Client: The site is a stretch of beta strands where hydrophobic and aromatic side chains lie among charged ones and exposed backbone. How does a helical minibinder cover the greasy parts while satisfying the polar groups? The target is a DUF4878 domain-containing protein from Bacteroidales, possibly just one domain of it.

Target: MANYATNIFHARTENKTDLDKIEAFLDDTFSEFTNRYGDSVDAEFSSRWVYPEEEIKKLVESLEDKDKVYIKILTYEFEDEYVSFRIFSQGEWKVKLVTE

Starting binder: QKKLSSKEKKRLFRLEILKVFVKILKKAFESDDDEEGIDLEEMAEFFQKVKKMPPEEAIEEIKKFLKKFGLSYDFLLQ

Folding the sequences together gives this model.
């Protein structure tokens, strides 16, 4: 039986090329709705069980100006008591809230 | 009257705490003021602290923490 975690995603950057990449990647990879406005992209999508680390890593590695991008992702799946909250800023990931 | 095992009661309590934390994180998520909003280390420490408390004491601590983010306790009662 497969469980899916819910992801609430926000990214912003002044680099329009990177914002285009973020929007396209989310649409291509997760097939969920995305909402782009100004310098930001919001999205909600599912991932299997947990935070989709490999997919998000590929996205970040594709960006031109990692130092200028801000990303925050809330991932949760209550049946397995899972929550993850991560922020990418200034080229690095911040400490997360971790359950279990 | 319905009777839950000690393990089932603890799990239900952990789920309610987890739901509270998700609501707080969603509130912080709506703000782009990430540096001044929520300290993720503070939240992680608070979560671990309340998991070890008796439920009555944990509820009072959660109410105090919620007020920092403009949230009420009502969602825990629903």
């Amino acid at each position: 039986m497969a469980n899916y975690a819910t992801n609430i995603f926000h990214a912003r950057t002044e680099n329009k090329t990177d914002l285009d990449k973020i929007e396209a990647f989310l649409d291509d990879t997760f097939s969920e709705f995305t909402n782009r406005y100004g310098d930001s992209v919001d999205a909600e999508f599912s991932s299997r069980w947990v935070y989709p680390e490999e997919e998000i890593k590929k996205l970040v590695e594709s960006l031109e100006d990692k130092d200028k991008v801000y990303i925050k992702i809330l991932t949760y799946e209550f049946e397995d008591e899972y929550v993850s909250f991560r922020i990418f800023s200034q080229g690095e990931w911040k400490v997360k809230l971790v359950t279990e | 009257q319905k009777k839950l095992s000690s393990k089932e009661k603890k799990r239900l309590f952990r789920l309610e705490i987890l739901k509270v934390f998700v609501k707080i994180l969603k509130k912080a998520f709506e703000s782009d003021d990430d540096e001044e909003g929520i300290d993720l280390e503070e939240m992680a420490e608070f979560f671990q602290k309340v998991k070890k408390m008796p439920p009555e004491e944990a509820i009072e601590e959660i109410k105090k923490f919620l007020k920092k983010f403009g949230l009420s306790y009502d969602f825990l009662l629903q």

Consultant: At the start, the binder's first helix lies across the target's Phe78, Tyr76, Val83, Leu74 and Phe85. A loop then passes the target's Lys72 and Tyr70, and the second helix reaches its Leu97 and Thr99. Every structure and binding effect here comes from computation, with nothing measured. Each round edits the template, meaning the best binder so far.

Client: What happens with glutamate in place of Asp32?

Consultant: Predicted binding is about the same, so the template stays. In the binder's loop, Asp32 hydrogen-bonds to the target's His10. The longer glutamate keeps the charge but finds no lasting partner, which suggests that this bond contributes little.

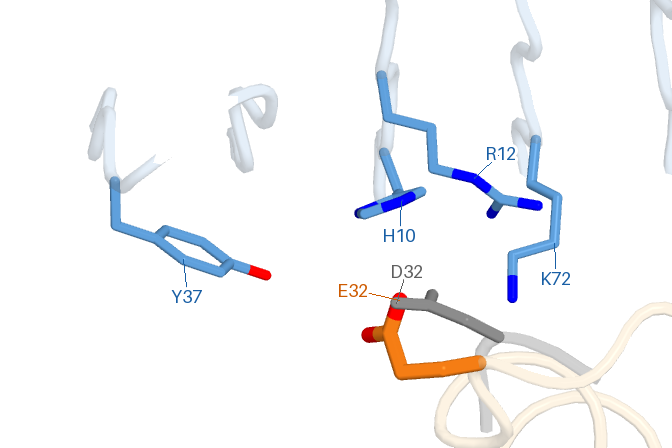
Glutamate in place of Asp32 near the target's His10, Arg12 and Lys72, with the old side chain gray, the new one orange and target residues blue. The close-ups each come from a single predicted structure, whose polar contacts are dashed; the discussion ignores those that don't recur across predictions.

Client: And leucine in place of Phe29, with glycine in place of Glu36?

Consultant: Predicted affinity rises, and both edits enter the template. Phe29, on the first helix, spreads over a patch including the target's Ile8, His10, Lys72, Leu74 and Phe85. Leucine covers less, keeping Ile8, His10 and Phe85. Loop position 36 stays off the target either way, but the binder's Asp33 gains a backbone hydrogen bond to the target's Lys72, while its Asp34 loses a salt bridge to the target's Arg12. A smaller side chain and a flexible glycine may let the loop settle differently, though neither can be credited alone.

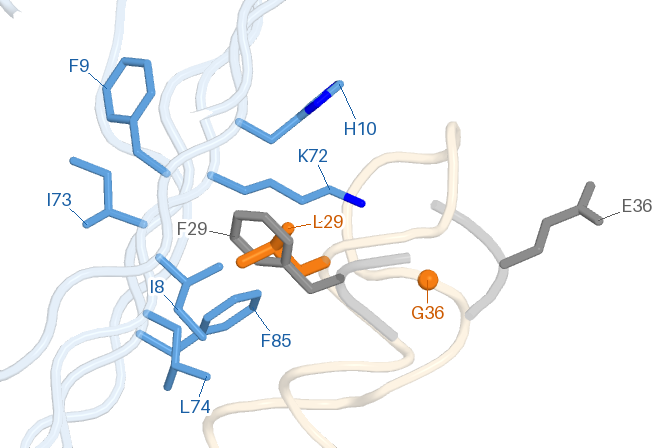
Leucine in place of Phe29 and glycine in place of Glu36, with the target's Ile8, His10, Lys72, Leu74 and Phe85.

Client: How about arginine in place of Leu18 and glutamine in place of Phe47?

Consultant: The pair scores below the template and is dropped. On the first helix, arginine keeps leucine's contacts with the target's Phe78 and Glu81, reaches Val83 and hydrogen-bonds to the Glu81 backbone. On the second, glutamine loses phenylalanine's contact with the target's Thr99. Losing the ring could be the cost, as could putting a charge beside hydrophobic residues.

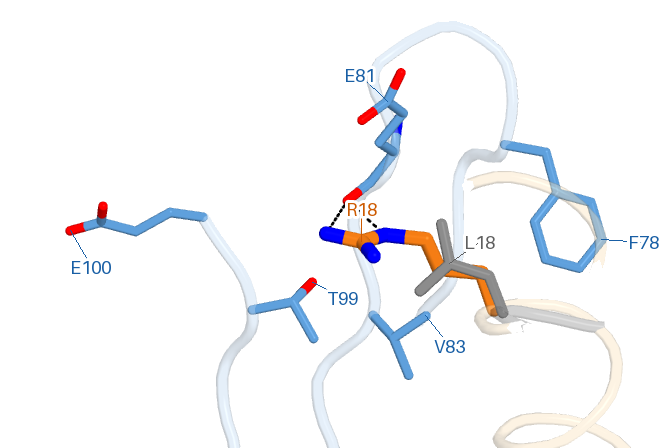
Arginine in place of Leu18, with the target's Phe78, Glu81, Val83 and Thr99.

Client: What does tryptophan in place of Phe47 do?

Consultant: Predicted binding is stronger, making this the new template. Phenylalanine rests against the target's Thr99. Tryptophan keeps that contact, extends to the target's Glu81 and hydrogen-bonds to the Thr99 backbone. Its broad ring and NH donor plausibly suit a spot offering both surface to cover and exposed backbone.

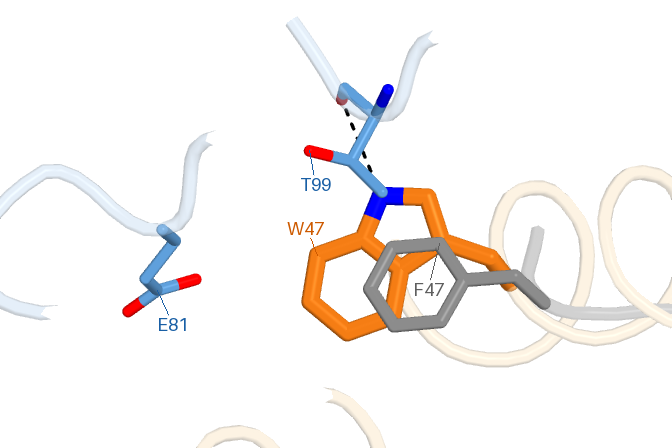
Tryptophan in place of Phe47, with the target's Glu81 and Thr99.

Client: Suppose we put serine in place of Leu25 and lysine in place of Ala44?

Consultant: Together they are predicted to impair binding, so neither is kept. Serine, on the first helix, still meets the target's Leu74 and Phe85, but brings a hydroxyl to a nonpolar patch. Ala44, on the second, only grazes the target's Leu97, and lysine merely brushes that residue and Lys96. The misplaced hydroxyl or the neighboring positive charges might be responsible.

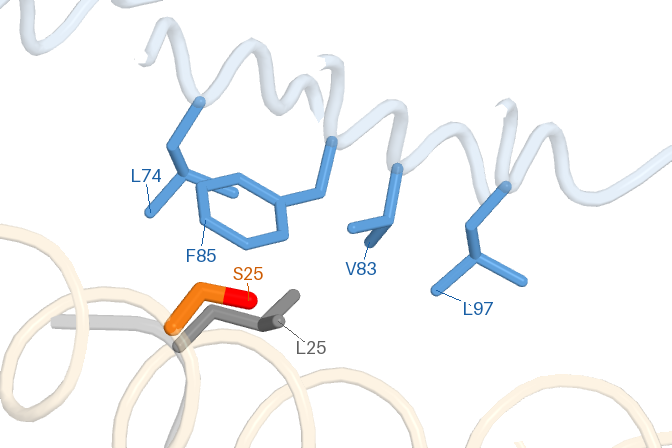
Serine in place of Leu25, with the target's Leu74, Val83, Phe85 and Leu97.

Client: And valine in place of Leu18?

Consultant: Predicted affinity falls, and leucine stays. In this template it touches the target's Phe78, Glu81, Val83 and Thr99. The shorter valine misses Thr99, and the binder's Val22 also loses the target's Val83. Being hydrophobic is apparently not enough here, and leucine's reach or its better fit to a helix may matter.

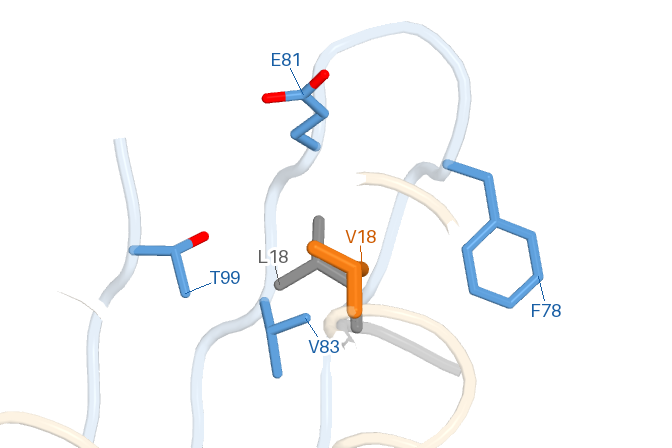
Valine in place of Leu18, with the target's Phe78, Glu81, Val83 and Thr99.

Client: What about tryptophan in place of Leu40?

Consultant: It scores level with the template and is not adopted. Leucine, on the second helix, lies against the target's Phe85 and Lys96. Tryptophan adds the target's Leu97, while the binder's Asp34 loses its hydrogen bond to the target's Tyr70. There seems to be room for a big ring, without a net benefit.

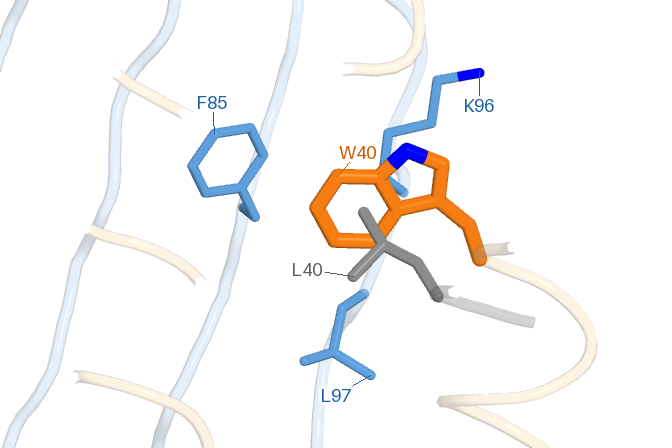
Tryptophan in place of Leu40, with the target's Phe85, Lys96 and Leu97.

Client: How do methionine in place of Asp34 and glutamate in place of Trp47 fare?

Consultant: Predicted binding is weaker, and the template stands. Asp34 hydrogen-bonds to the target's Tyr70 and touches Ile87, whereas methionine holds on to neither. Glutamate gives up all of tryptophan's contacts and may be repelled by the target's Glu81. Since tryptophan helps on its own, its removal is a likely cause, but the loop edit may contribute.

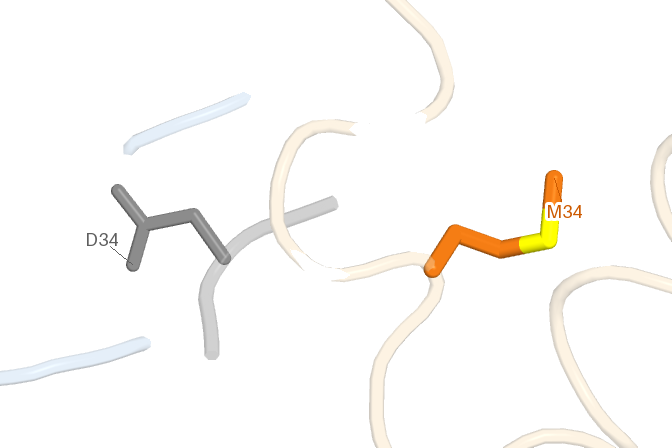
Methionine in place of Asp34, with the old binder laid onto the new pose and no target residue near enough to draw.

Client: And leucine in place of Arg11?

Consultant: Predicted affinity hardly moves, so arginine remains. From the first helix it forms a salt bridge with the target's Glu81 and a hydrogen bond to the Glu79 backbone. Leucine loses both. Exposed polar pairs compete with water, which may be why these are dispensable.

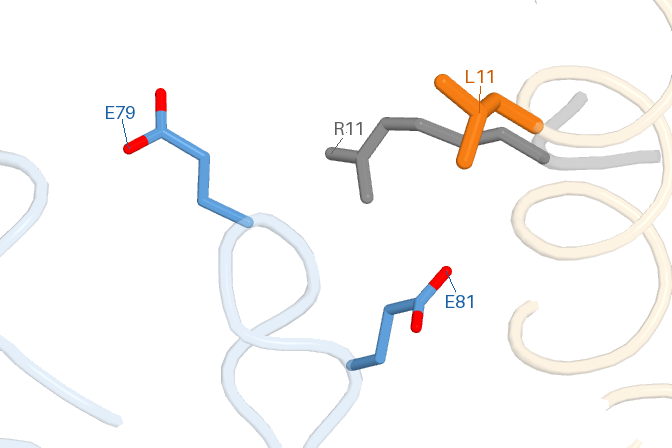
Leucine in place of Arg11, with the target's Glu79 and Glu81.

Client: What comes of asparagine in place of Leu25 with glycine in place of Leu29?

Consultant: That design scores far below the template and is discarded. Both leucines touch the target's Leu74 and Phe85, and Leu29 also reaches Ile8 and Lys72. The edited binder cannot be placed reliably, so its contacts are unknown. Stripping neighboring hydrophobic side chains probably leaves this patch poorly covered, and glycine may also loosen the helix.

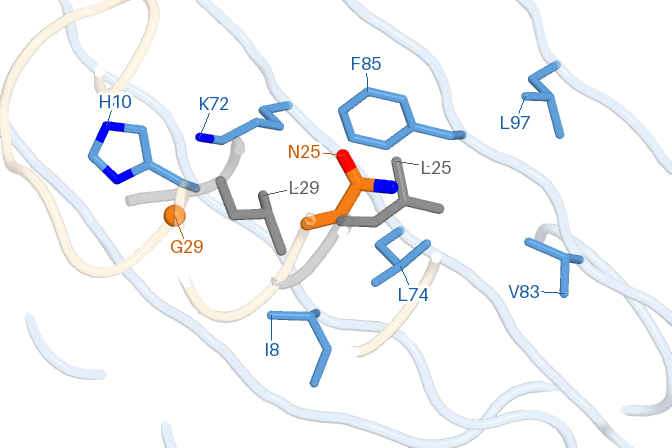
Asparagine in place of Leu25 and glycine in place of Leu29, with the target's Ile8, Lys72, Leu74 and Phe85.

Client: How about phenylalanine in place of Leu40 and glutamine in place of Ala44?

Consultant: These are predicted to improve binding, and both join the template. Phenylalanine keeps leucine's partners, the target's Phe85 and Lys96. Glutamine turns alanine's glancing contact with the target's Leu97 into a firm one and hydrogen-bonds to the Val98 backbone. The binder's Met43 now meets that leucine too. An amide on a long side chain suits exposed strand backbone, although the gain belongs to the pair.

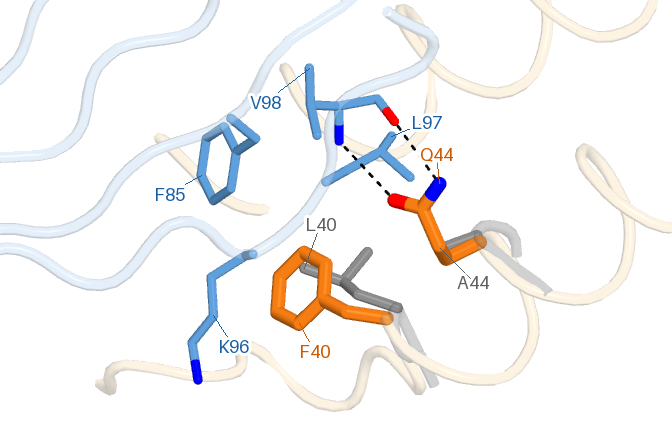
Phenylalanine in place of Leu40 and glutamine in place of Ala44, with the target's Phe85, Lys96, Leu97 and Val98.

Client: And isoleucine in place of Leu15, with glutamate in place of Asp34?

Consultant: Predicted binding is essentially unchanged, and neither is carried forward. On the first helix, position 15 shifts from the target's Glu81 to Phe78. In the loop, glutamate trades the target's Tyr70 for Ile87, hydrogen bonds with Ser89 and Lys72, and a salt bridge to Lys94. The binder's Trp47 meanwhile loses the target's Glu81, so gains and losses may cancel.

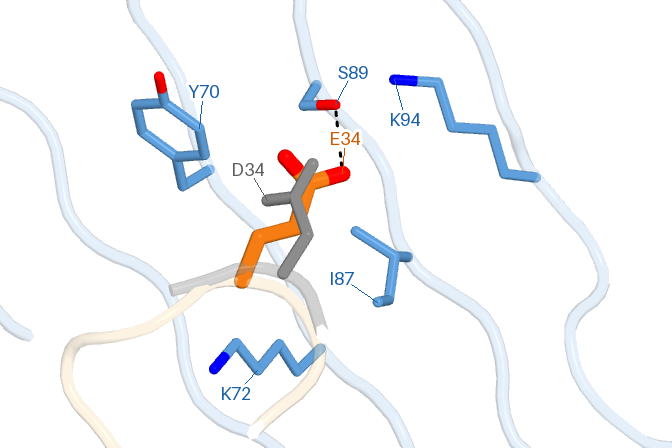
Glutamate in place of Asp34, with the target's Tyr70, Lys72, Ile87, Ser89 and Lys94.

Client: What if glutamate in place of Asp34 comes with leucine in place of Met53?

Consultant: Again the design scores alongside the template, which stays. Glutamate reaches the target's Ile87, Ser89 and Lys94 as before, this time keeping Tyr70. Loop position 53 is off the interface with either residue. The extra contacts bring no evident gain, perhaps because ordering a flexible side chain has its own cost.

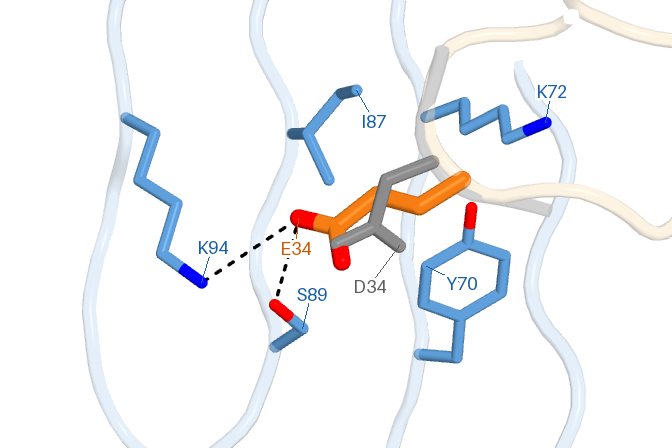
Glutamate in place of Asp34, with the target's Tyr70, Ile87, Ser89 and Lys94.

Client: And asparagine in place of Gln1?

Consultant: Predicted affinity holds steady, and the edit is left out. Neither amide engages the target from the binder's N-terminus, so little effect is expected.

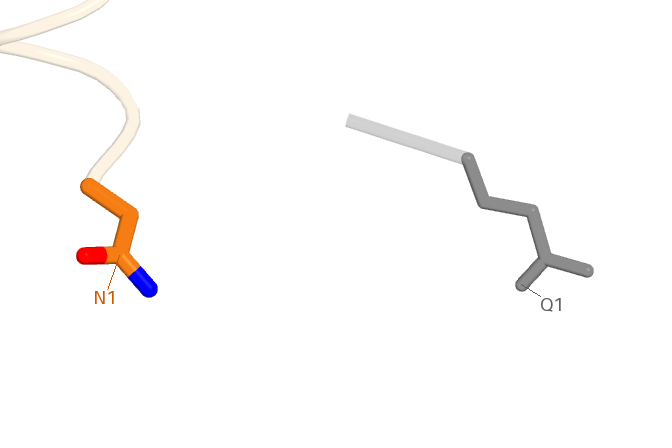
Asparagine in place of Gln1, with the old binder laid onto the new pose and no target residue within drawing range.

Client: What about glycine in place of Leu25?

Consultant: Predicted binding is much the same, and the template keeps leucine. Glycine only skims the target's Leu74 and Phe85, where leucine sits snugly, and the binder's Glu35 gains contact with the target's Lys96. The contacts do not really explain this tolerance. It does suggest that the earlier losses owe more to the accompanying edits, or to a polar group at 25, than to missing bulk there alone.

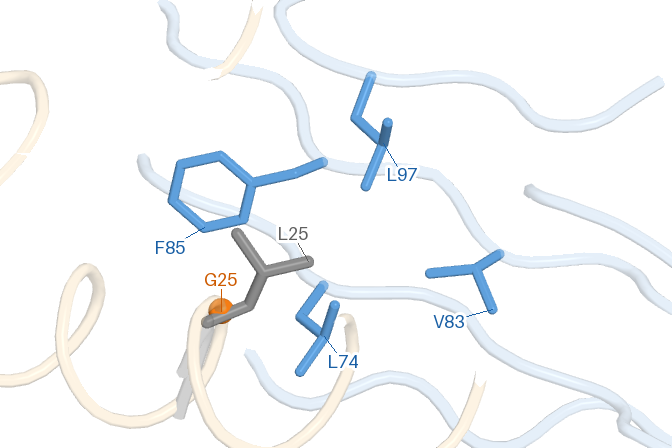
Glycine in place of Leu25, with the target's Leu74, Val83, Phe85 and Leu97.

Client: And glutamate in place of Asp33?

Consultant: It scores about even with the template and is set aside. Either acid just brushes the target's Tyr70 and Lys72 from the loop. The binder's Asp34 loses its hydrogen bond to that tyrosine, apparently at little cost.

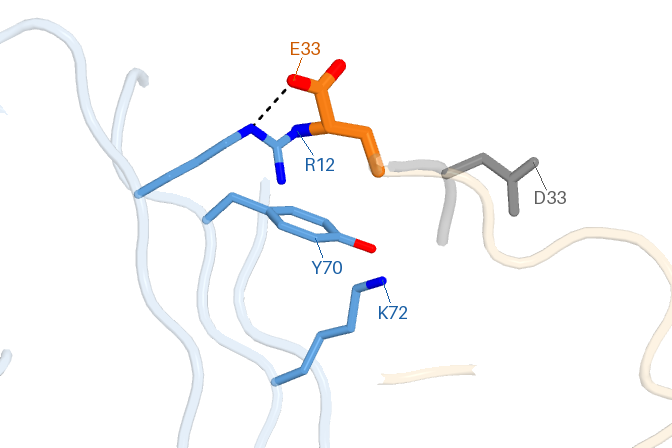
Glutamate in place of Asp33, with the target's Arg12, Tyr70 and Lys72.

Client: Which design comes out best?

Consultant: The template carrying Leu29, Gly36, Phe40, Gln44 and Trp47. Its predicted binding is far stronger than the starting binder's, and its modelled interface is confident.

Its sequence is: QKKLSSKEKKRLFRLEILKVFVKILKKALESDDDEGGIDFEEMQEFWQKVKKMPPEEAIEEIKKFLKKFGLSYDFLLQ

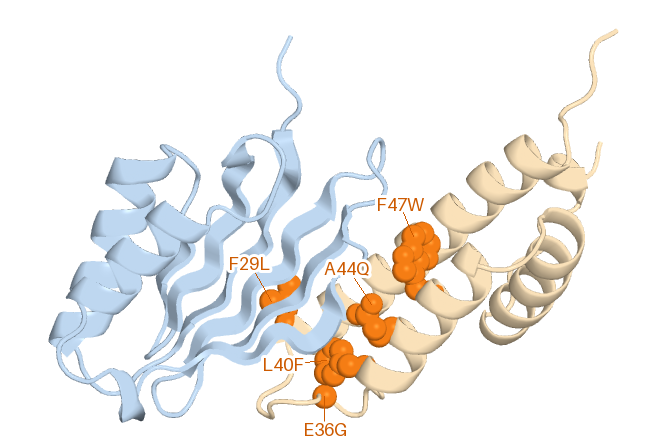
The whole final complex, with the target pale blue, the binder pale orange and side chains that differ from the start as orange spheres.

Client: So what does this target want from a binder?

Consultant: The predictions favor hydrophobic cover across the strands, with hydrogen bonds to exposed backbone at the edge. On the first helix, that means leucine at 18 against the target's Phe78 and Val83, and a nonpolar side chain such as leucine at 29 over its Ile8, Leu74 and Phe85. On the second, tryptophan at 47, by the target's Glu81 and Thr99, has the clearest individual support. Phenylalanine at 40 and glutamine at 44 are favored as a pair, covering the target's Phe85 and Leu97 and bonding to its Val98 backbone.

They disfavor shortening 18 to valine and, above all, removing the leucines at 25 and 29 together, although 25 alone tolerates glycine. Paired edits also argue, less directly, against polar residues at 25, arginine at 18, lysine at 44, and glutamine or glutamate at 47. Rearranging the outlying salt bridges and the acidic loop's hydrogen bonds does little for predicted binding.